# Reading a minibinder interface on a DUF465 protein

The target, a DUF465 domain-containing protein from Flammeovirga sp. SJP92 (possibly a single domain of it): MKIMLDEIESSFWEIIEELDNEILKEQKIIDQRSAKKQLLDFQRINQLKRQRQHILKVRDMFHTVNNN

The starting design, a 94-residue minibinder: SGLDKAFEKYERELSPLLKELRRARRSGKASPEEIREIEARIAKTYMDGLRDASRELIKLLESMAAELAKSGGDPKEIARRKRAVELLRDFLAQ

Predicted starting complex, target first:
């Protein structure tokens, strides 16, 4: 149980880190684009942030189980 | 989303149990067995919520992997989502 929960948390952190990197890349692109294209980039950033938040919330639930 | 609905259901089911636990502790009249029973129901509700959230997260992770595959995304990122799905399925099989 403990080893599996540690692997789950580690796997989630890897994906969160990749999403953080992609969000940063999209933010830099926005600084260089027209207003229309910036709107589409904000939609993608928001999607990535929602995915990140969902994974983080489930990770927090697992963390509570792992520490109890 | 399915994950949002799973979180909302879990929060709705947990709130009255937490209130019940607080009342039992404050009354001073609840036996240790009564307290443990409320705590057991809270733990069950939490674990059921975690299982529900895990099932919905599997769907999200599979969708993310499929989107990456369609767009020619990094095979390592695809593999990470698939590994997370495998780990969640192992958890659910417990």
């Amino acid at each position: 149980m403990k080893i599996m929960l540690d692997e789950i948390e580690s796997s989630f952190w890897e994906i969160i880190e990749e999403l953080d990197n992609e969000i940063l890349k999209e933010q830099k692109i926005i600084d260089q684009r027209s207003a229309k294209k910036q709107l589409l980039d904000f939609q993608r950033i928001n999607q990535l942030k929602r995915q990140r938040q969902h994974i983080l919330k489930v990770r927090d639930m697992f963390h509570t189980v792992n520490n109890n | 989303s399915g994950l949002d609905k799973a979180f909302e259901k879990y929060e709705r089911e947990l709130s009255p149990l937490l209130k019940e636990l607080r009342r039992a502790r404050r009354s001073g009249k609840a036996s240790p067995e009564e307290i443990r029973e409320i705590e057991a129901r809270i733990a069950k509700t939490y674990m059921d919520g975690l299982r529900d959230a895990s099932r919905e997260l599997i769907k999200l992770l599979e969708s993310m992997a499929a989107e990456l595959a369609k767009s020619g995304g990094d095979p390592k990122e695809i593999a990470r989502r698939k590994r997370a799905v495998e780990l969640l399925r192992d958890f659910l099989a417990q």

The site is almost entirely helical. The target presents a nonpolar face that includes M4, I8, F12, V58, M61 and F62, with acidic E14, E18 and E22 on one stretch of the chain and H54 and K57 on another. The binder meets it with three helices.

Every structure and outcome here is computed by a model, and none is measured at the bench. All substitutions are in the binder, and each mutant is built from and compared with the working design, the best one so far.

## Helices 2 and 3 on the nonpolar face

What does M64E/L87M do to the starting design?

Prediction: The modelled interface deteriorates sharply. Binder M64 originally rests against target L19 and Q51, and binder L87 against target E7 and I8, but the mutant cannot be placed reliably on the target. A charge beside a leucine could be costly, though either substitution may be responsible.

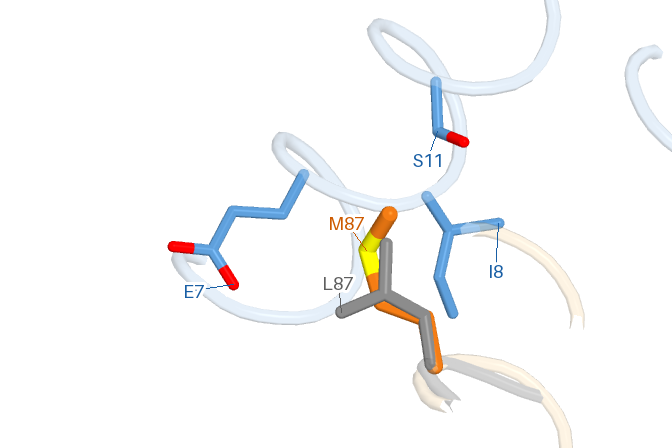
L87M near target E7, I8 and S11, with the mutant overlaid on the earlier pose, the old side chain in gray, the new one in orange and target residues in blue. These views use one predicted model apiece and draw its polar contacts as dashes; the text counts only contacts that most of the models share.

How does L57V, in helix 2, fare?

Prediction: It comes out ahead. The leucine touches target F12 and V58, while the shorter valine keeps only V58, and binder A84 also loses touch with target F12. Valine may fit the space more comfortably, but the lost contacts do not explain the gain. L57V enters the working design.

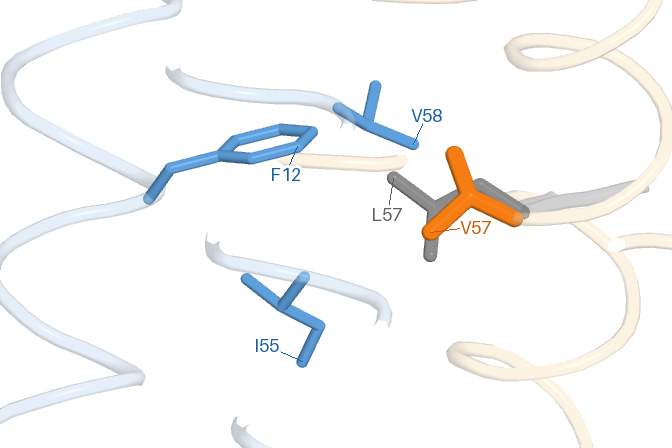
L57V with target F12, I55 and V58.

What about M64L/L88N?

Prediction: Expected affinity falls steeply. In the working design, binder M64 meets target L19, Q51 and I55, and binder L88 lies against target F12 and F62. The mutant has no dependable binding arrangement. Asparagine's polar amide is probably a poor partner for those aromatic rings, but its effect cannot be separated from that of M64L.

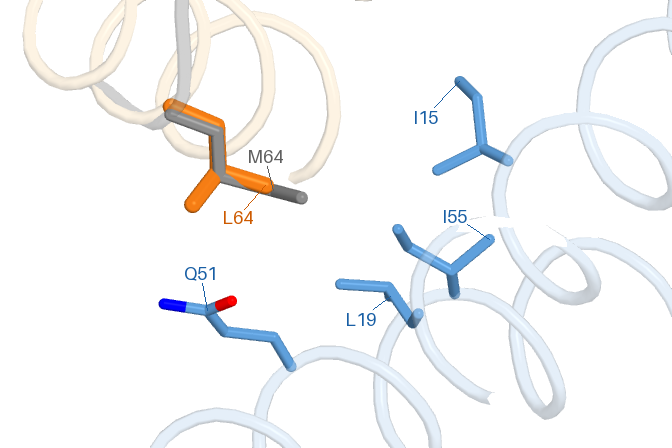
M64L with target I15, L19, Q51 and I55.

What happens with S1A/L87I?

Prediction: The pair is computed to be unfavorable. Binder S1 only grazes target H54, and alanine makes no lasting contact. At position 87, isoleucine meets target E7 and I8 just as leucine does. Its branch near the backbone may suit this helical site less well, although neither substitution is tested alone.

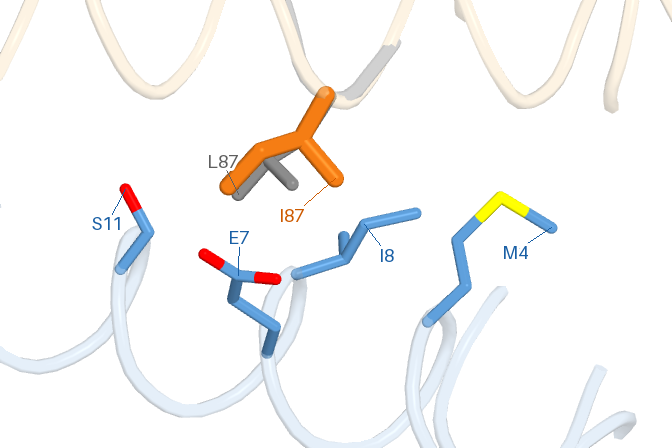
L87I with target M4, E7, I8 and S11.

Where does D90A, late in helix 3, leave the design?

Prediction: The modelled interface is about as good as before. Aspartate skims target M4, whereas alanine settles against it. A methyl group is a reasonable neighbor for methionine, but the closer contact brings no clear benefit, and the working design keeps D90.

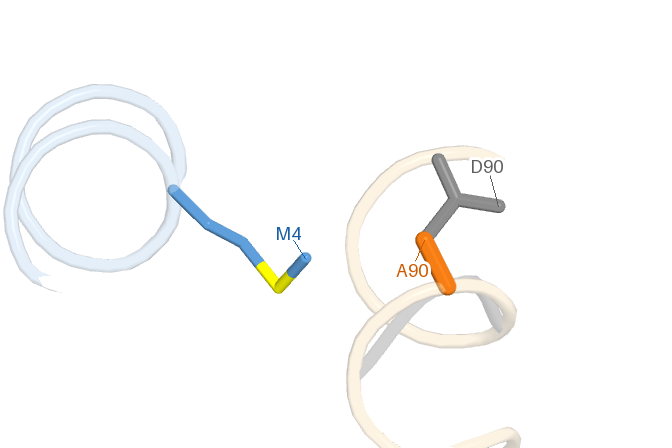
D90A beside target M4.

## Around the acidic patch

What does the charge reversal E77R do?

Prediction: It is expected to enhance affinity. Binder E77, in helix 3, holds a negative charge close to target E18. Arginine still lies against E18 and forms salt bridges with both it and target E22. Turning repulsion into attraction seems to outweigh the loss of binder R80's bridge to target E14. E77R is carried forward.

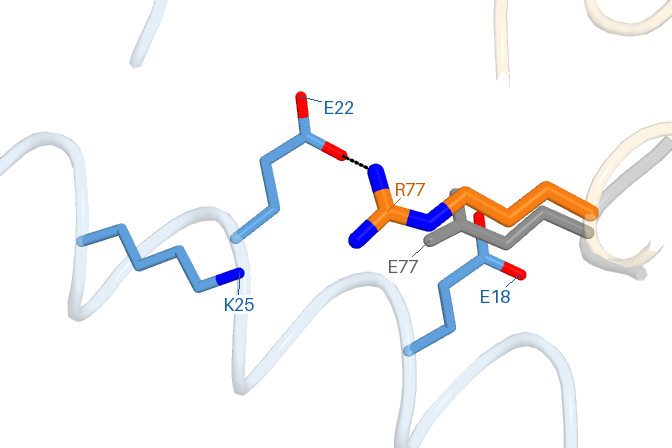
E77R with target E18, E22 and K25.

How does Y46R/R77Q compare?

Prediction: Computed affinity holds roughly level. Binder Y46 hydrogen-bonds to target T64 and the backbone of M61 and also touches V65; arginine just leans on T64. Glutamine at 77 gives up the bridges to target E18 and E22, while binder R80 regains its bridge to target E14.

Avoiding a negative charge at 77 may matter more than supplying a positive one, though the substitutions could also offset each other. Neither is kept.

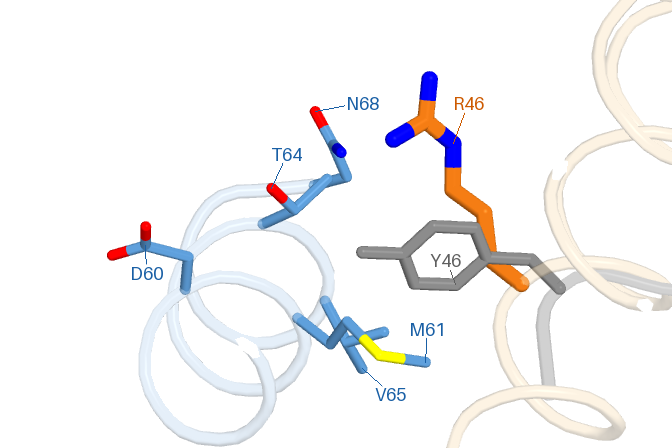
Y46R with target D60, M61, T64, V65 and N68.

## The binder's two ends and position 46

What is the effect of F91V, near the end of helix 3?

Prediction: The mutant comes out far behind. The ring of binder F91 reaches target M4, I8 and F62. Valine retains M4 and I8 but falls short of F62, and distant contacts go too, including binder F7's with target V58. A large side chain may be needed to span this nonpolar cluster and keep the binder seated.

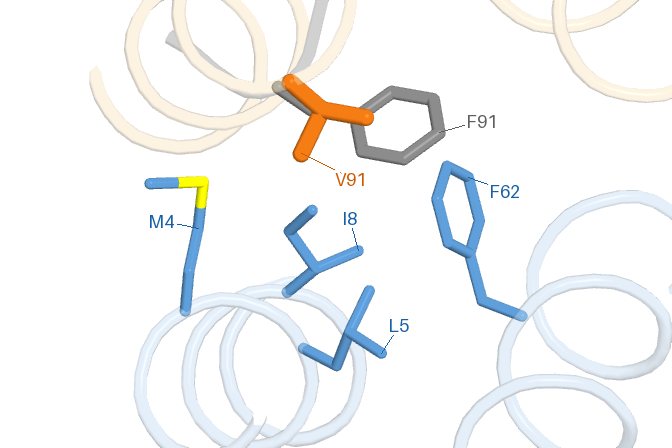
F91V with target M4, L5, I8 and F62.

And D4E, at the start of helix 1?

Prediction: Expected affinity hardly moves. Binder D4 makes a salt bridge with target R50 and a hydrogen bond to target H54, while the longer glutamate merely brushes H54. Those polar links may be worth little, or the return of binder R80's bridge to target E14 may compensate. The working design retains D4.

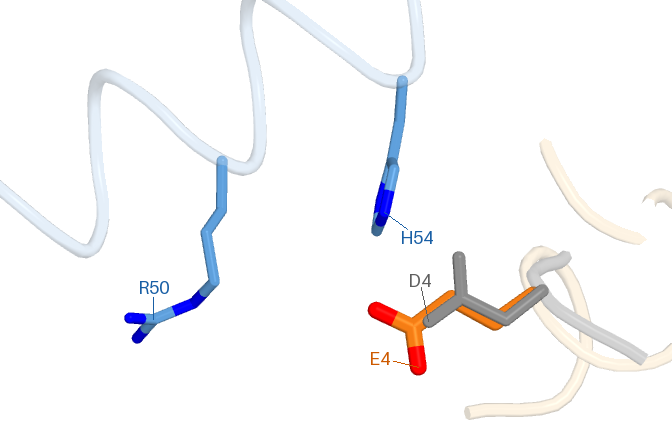
D4E with target R50 and H54.

What comes of Y46Q/Q94L?

Prediction: The modelled interface improves. Glutamine at 46 trades tyrosine's contacts with target M61, T64 and V65 for a hydrogen bond to target N68. At the binder's tail, Q94 touches only target M4, whereas leucine also reaches M1, a natural match of nonpolar side chains.

Elsewhere, binder F7 gains contact with target H54, and binder R80 bridges to target E14. Either substitution could be responsible for the improvement, and both join the working design.

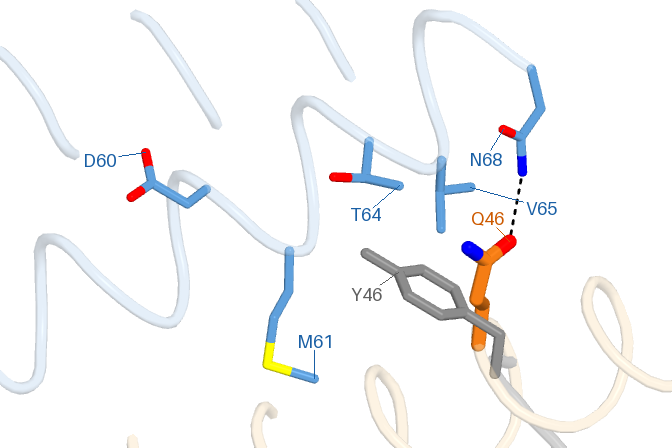
Y46Q with target D60, M61, T64, V65 and N68.

How does the design respond to F91R?

Prediction: Modelled affinity falls a long way. Binder F91 now nestles among target M4, L5, I8 and F62. Arginine keeps only I8 from that group and forms a salt bridge with target E7. Taken with the valine mutant, this suggests that the spot needs a side chain both bulky and nonpolar, and that a salt bridge is a poor exchange for it.

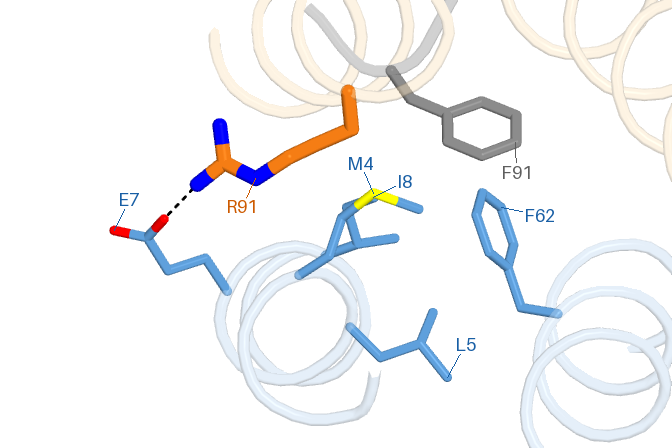
F91R with target M4, L5, E7, I8 and F62.

## The flanks of the interface

What does E67D do in helix 2?

Prediction: It is computed to be about neutral. Binder E67 forms a salt bridge with target R44, and the shorter aspartate has no consistent partner on the target. Charged pairs exposed to water often contribute little, which may be the case here. The substitution is not adopted.

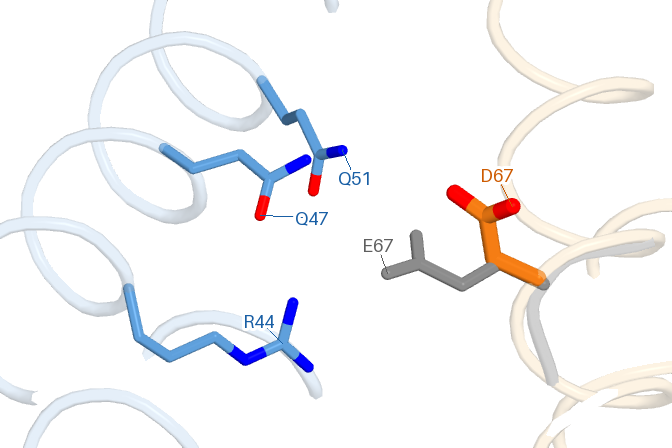
E67D with target R44, Q47 and Q51.

What about a larger ring in helix 1, with Y10W?

Prediction: The mutant roughly ties with the working design. Tyrosine and tryptophan both lie against target M61, so the larger ring finds no new partner, and binder R80's bridge to target E14 lapses. Either aromatic residue appears acceptable, and the binder keeps Y10.

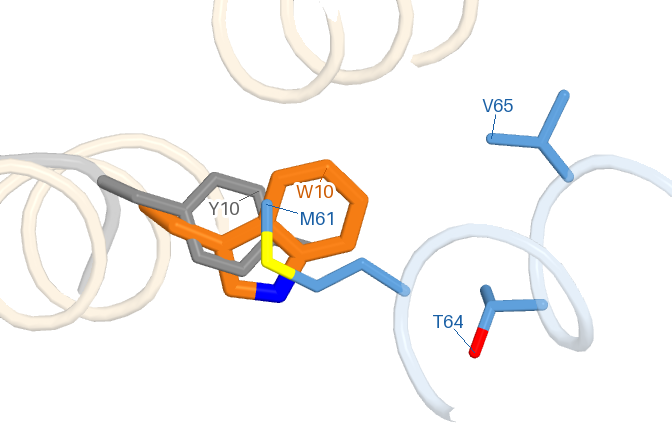
Y10W with target M61, T64 and V65.

How does F7Y/Q46H turn out?

Prediction: It is expected to reduce affinity. Binder F7 covers target H54, K57, V58 and M61, but tyrosine holds only M61. Helix 1 also loses the links from binder D4 to target H54 and from binder E11 to target K57. Histidine at 46 touches target T64 in place of the hydrogen bond to N68. The added hydroxyl may displace helix 1, though Q46H could share the blame.

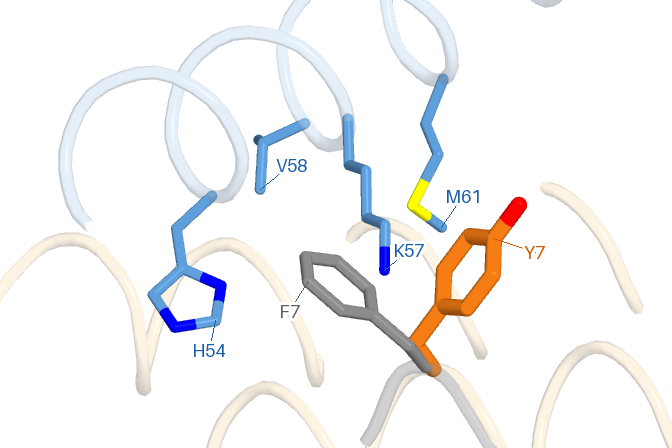
F7Y with target H54, K57, V58 and M61.

What if R77E restores the original glutamate?

Prediction: The modelled interface deteriorates. The salt bridges to target E18 and E22 vanish, and a negative charge again sits beside E18. This mirrors E77R in a different background and strengthens the inference that the acidic patch repels an acid at this position.

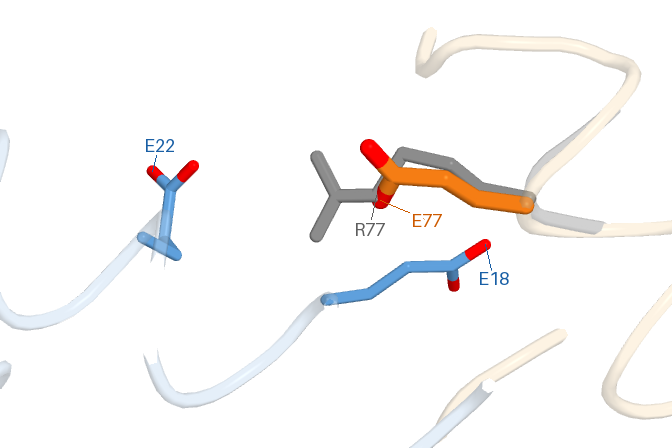
R77E with target E18 and E22.

## Side chains along the target's helices

What does L87F do?

Prediction: It is computed to be strongly unfavorable. Phenylalanine keeps leucine's contacts with target E7 and I8 and adds S11, while binder R83 switches its salt bridge from target E7 to E14 and binder F91 loses target L5. The ring may nudge helix 3 out of its preferred position, so touching more of the target need not mean fitting it better.

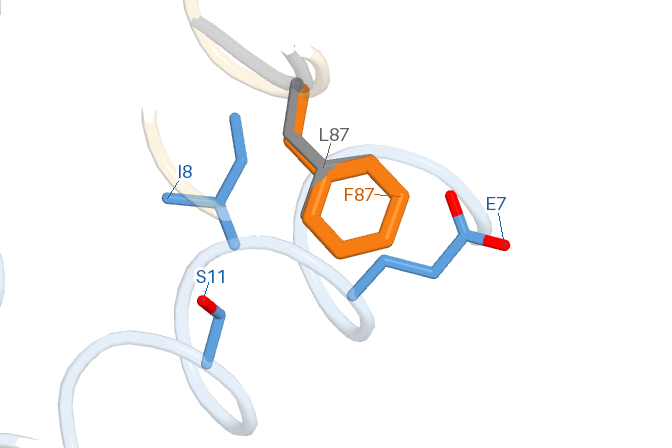
L87F with target E7, I8 and S11.

And the same substitution with a change at the tail, L87F/L94D?

Prediction: This mutant also lands far behind. The ring again reaches target S11, and binder R83 makes the same switch. Aspartate at 94 stays against target M4 but gives up leucine's contact with M1. Since L87F alone causes a large drop, little can be concluded about L94D.

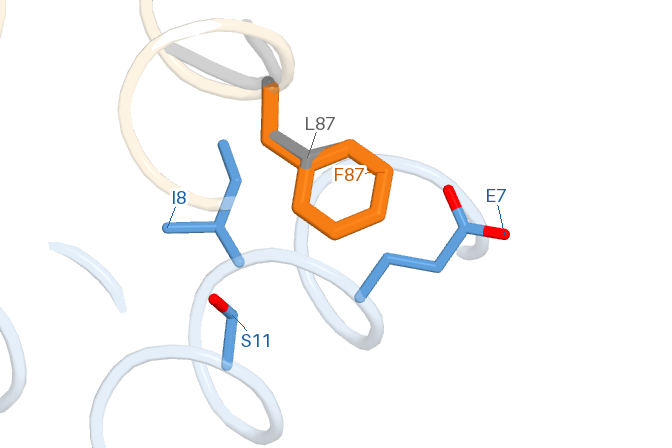
L87F, as part of L87F/L94D, with target E7, I8 and S11.

What is the outcome for F7V/L87I?

Prediction: Computed affinity falls. Valine at 7 only skims target M61, abandoning the ring's reach across H54, K57 and V58. Binder L3 and A53 pick up contact with target V58, and isoleucine at 87 still meets target E7 and I8. Losing the ring is a plausible cause, but L87I also appears in an earlier unfavorable pair, so either could matter.

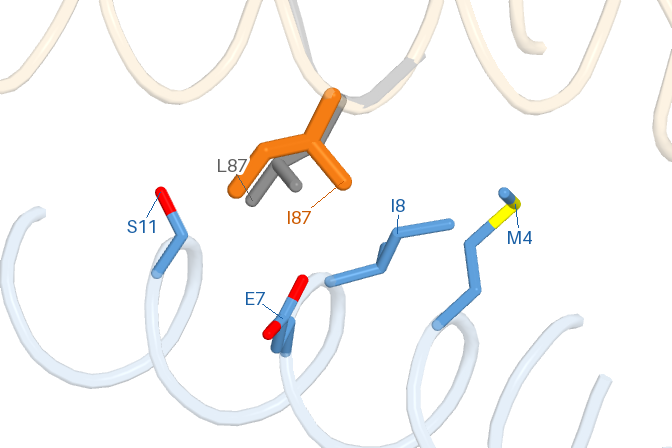
L87I, as part of F7V/L87I, with target M4, E7, I8 and S11.

What happens with L60W in helix 2?

Prediction: It is expected to reduce affinity greatly. Binder L60 makes only glancing contact with target Q51, H54 and I55, and tryptophan presses against them all. Meanwhile binder M64 loses target L19 and I55, and binder E67 loses its bridge to target R44. The large indole probably acts as a wedge, lifting the next turns of helix 2 away.

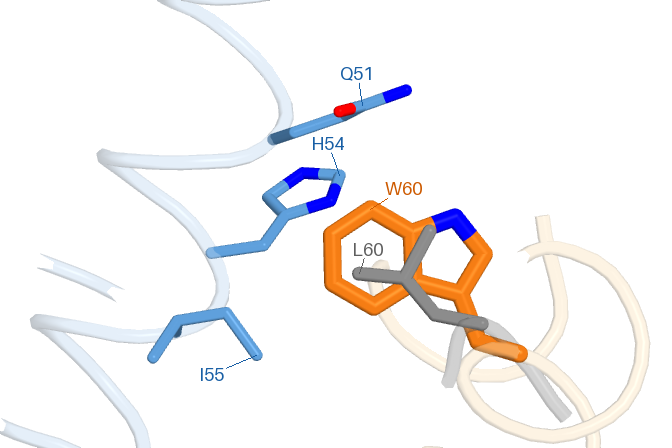
L60W with target Q51, H54 and I55.

## The whole interface

The best design overall carries Y46Q/L57V/E77R/Q94L. It comes out far ahead of the starting design in the prediction, and its interface is modelled with confidence.

Its sequence: SGLDKAFEKYERELSPLLKELRRARRSGKASPEEIREIEARIAKTQMDGLRDASREVIKLLESMAAELAKSGGDPKRIARRKRAVELLRDFLAL

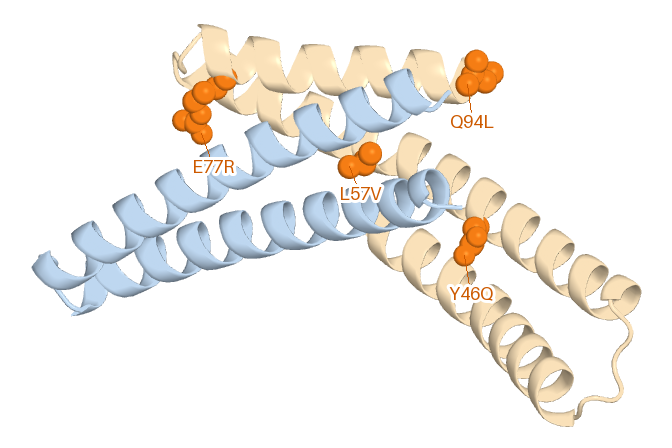
The final complex, with the target in pale blue, the binder in pale orange and the side chains from Y46Q/L57V/E77R/Q94L as orange spheres.

## What this target wants from a binder

The predictions favor a closely fitted nonpolar core. Binder position 91 is best served by phenylalanine, which spans target M4, L5, I8 and F62. Leucine is favored at 87, against target E7 and I8, and valine over leucine at 57, against target V58. Binder F7, M64 and L88 also look worth keeping, though that evidence comes only from paired substitutions.

Around the core, the predictions favor arginine over glutamate at binder position 77, facing target E18 and E22. Binder Q46 and L94 are favored as a pair, offering a hydrogen bond to target N68 and nonpolar contact with target M1 and M4. Binder positions 4, 10, 67 and 90 each tolerate the one alternative tried.

The things to avoid, by these predictions, are an acid at binder position 77, a small or charged side chain at 91, and large rings at 60 or 87, where added contact with the target comes with a much poorer modelled interface.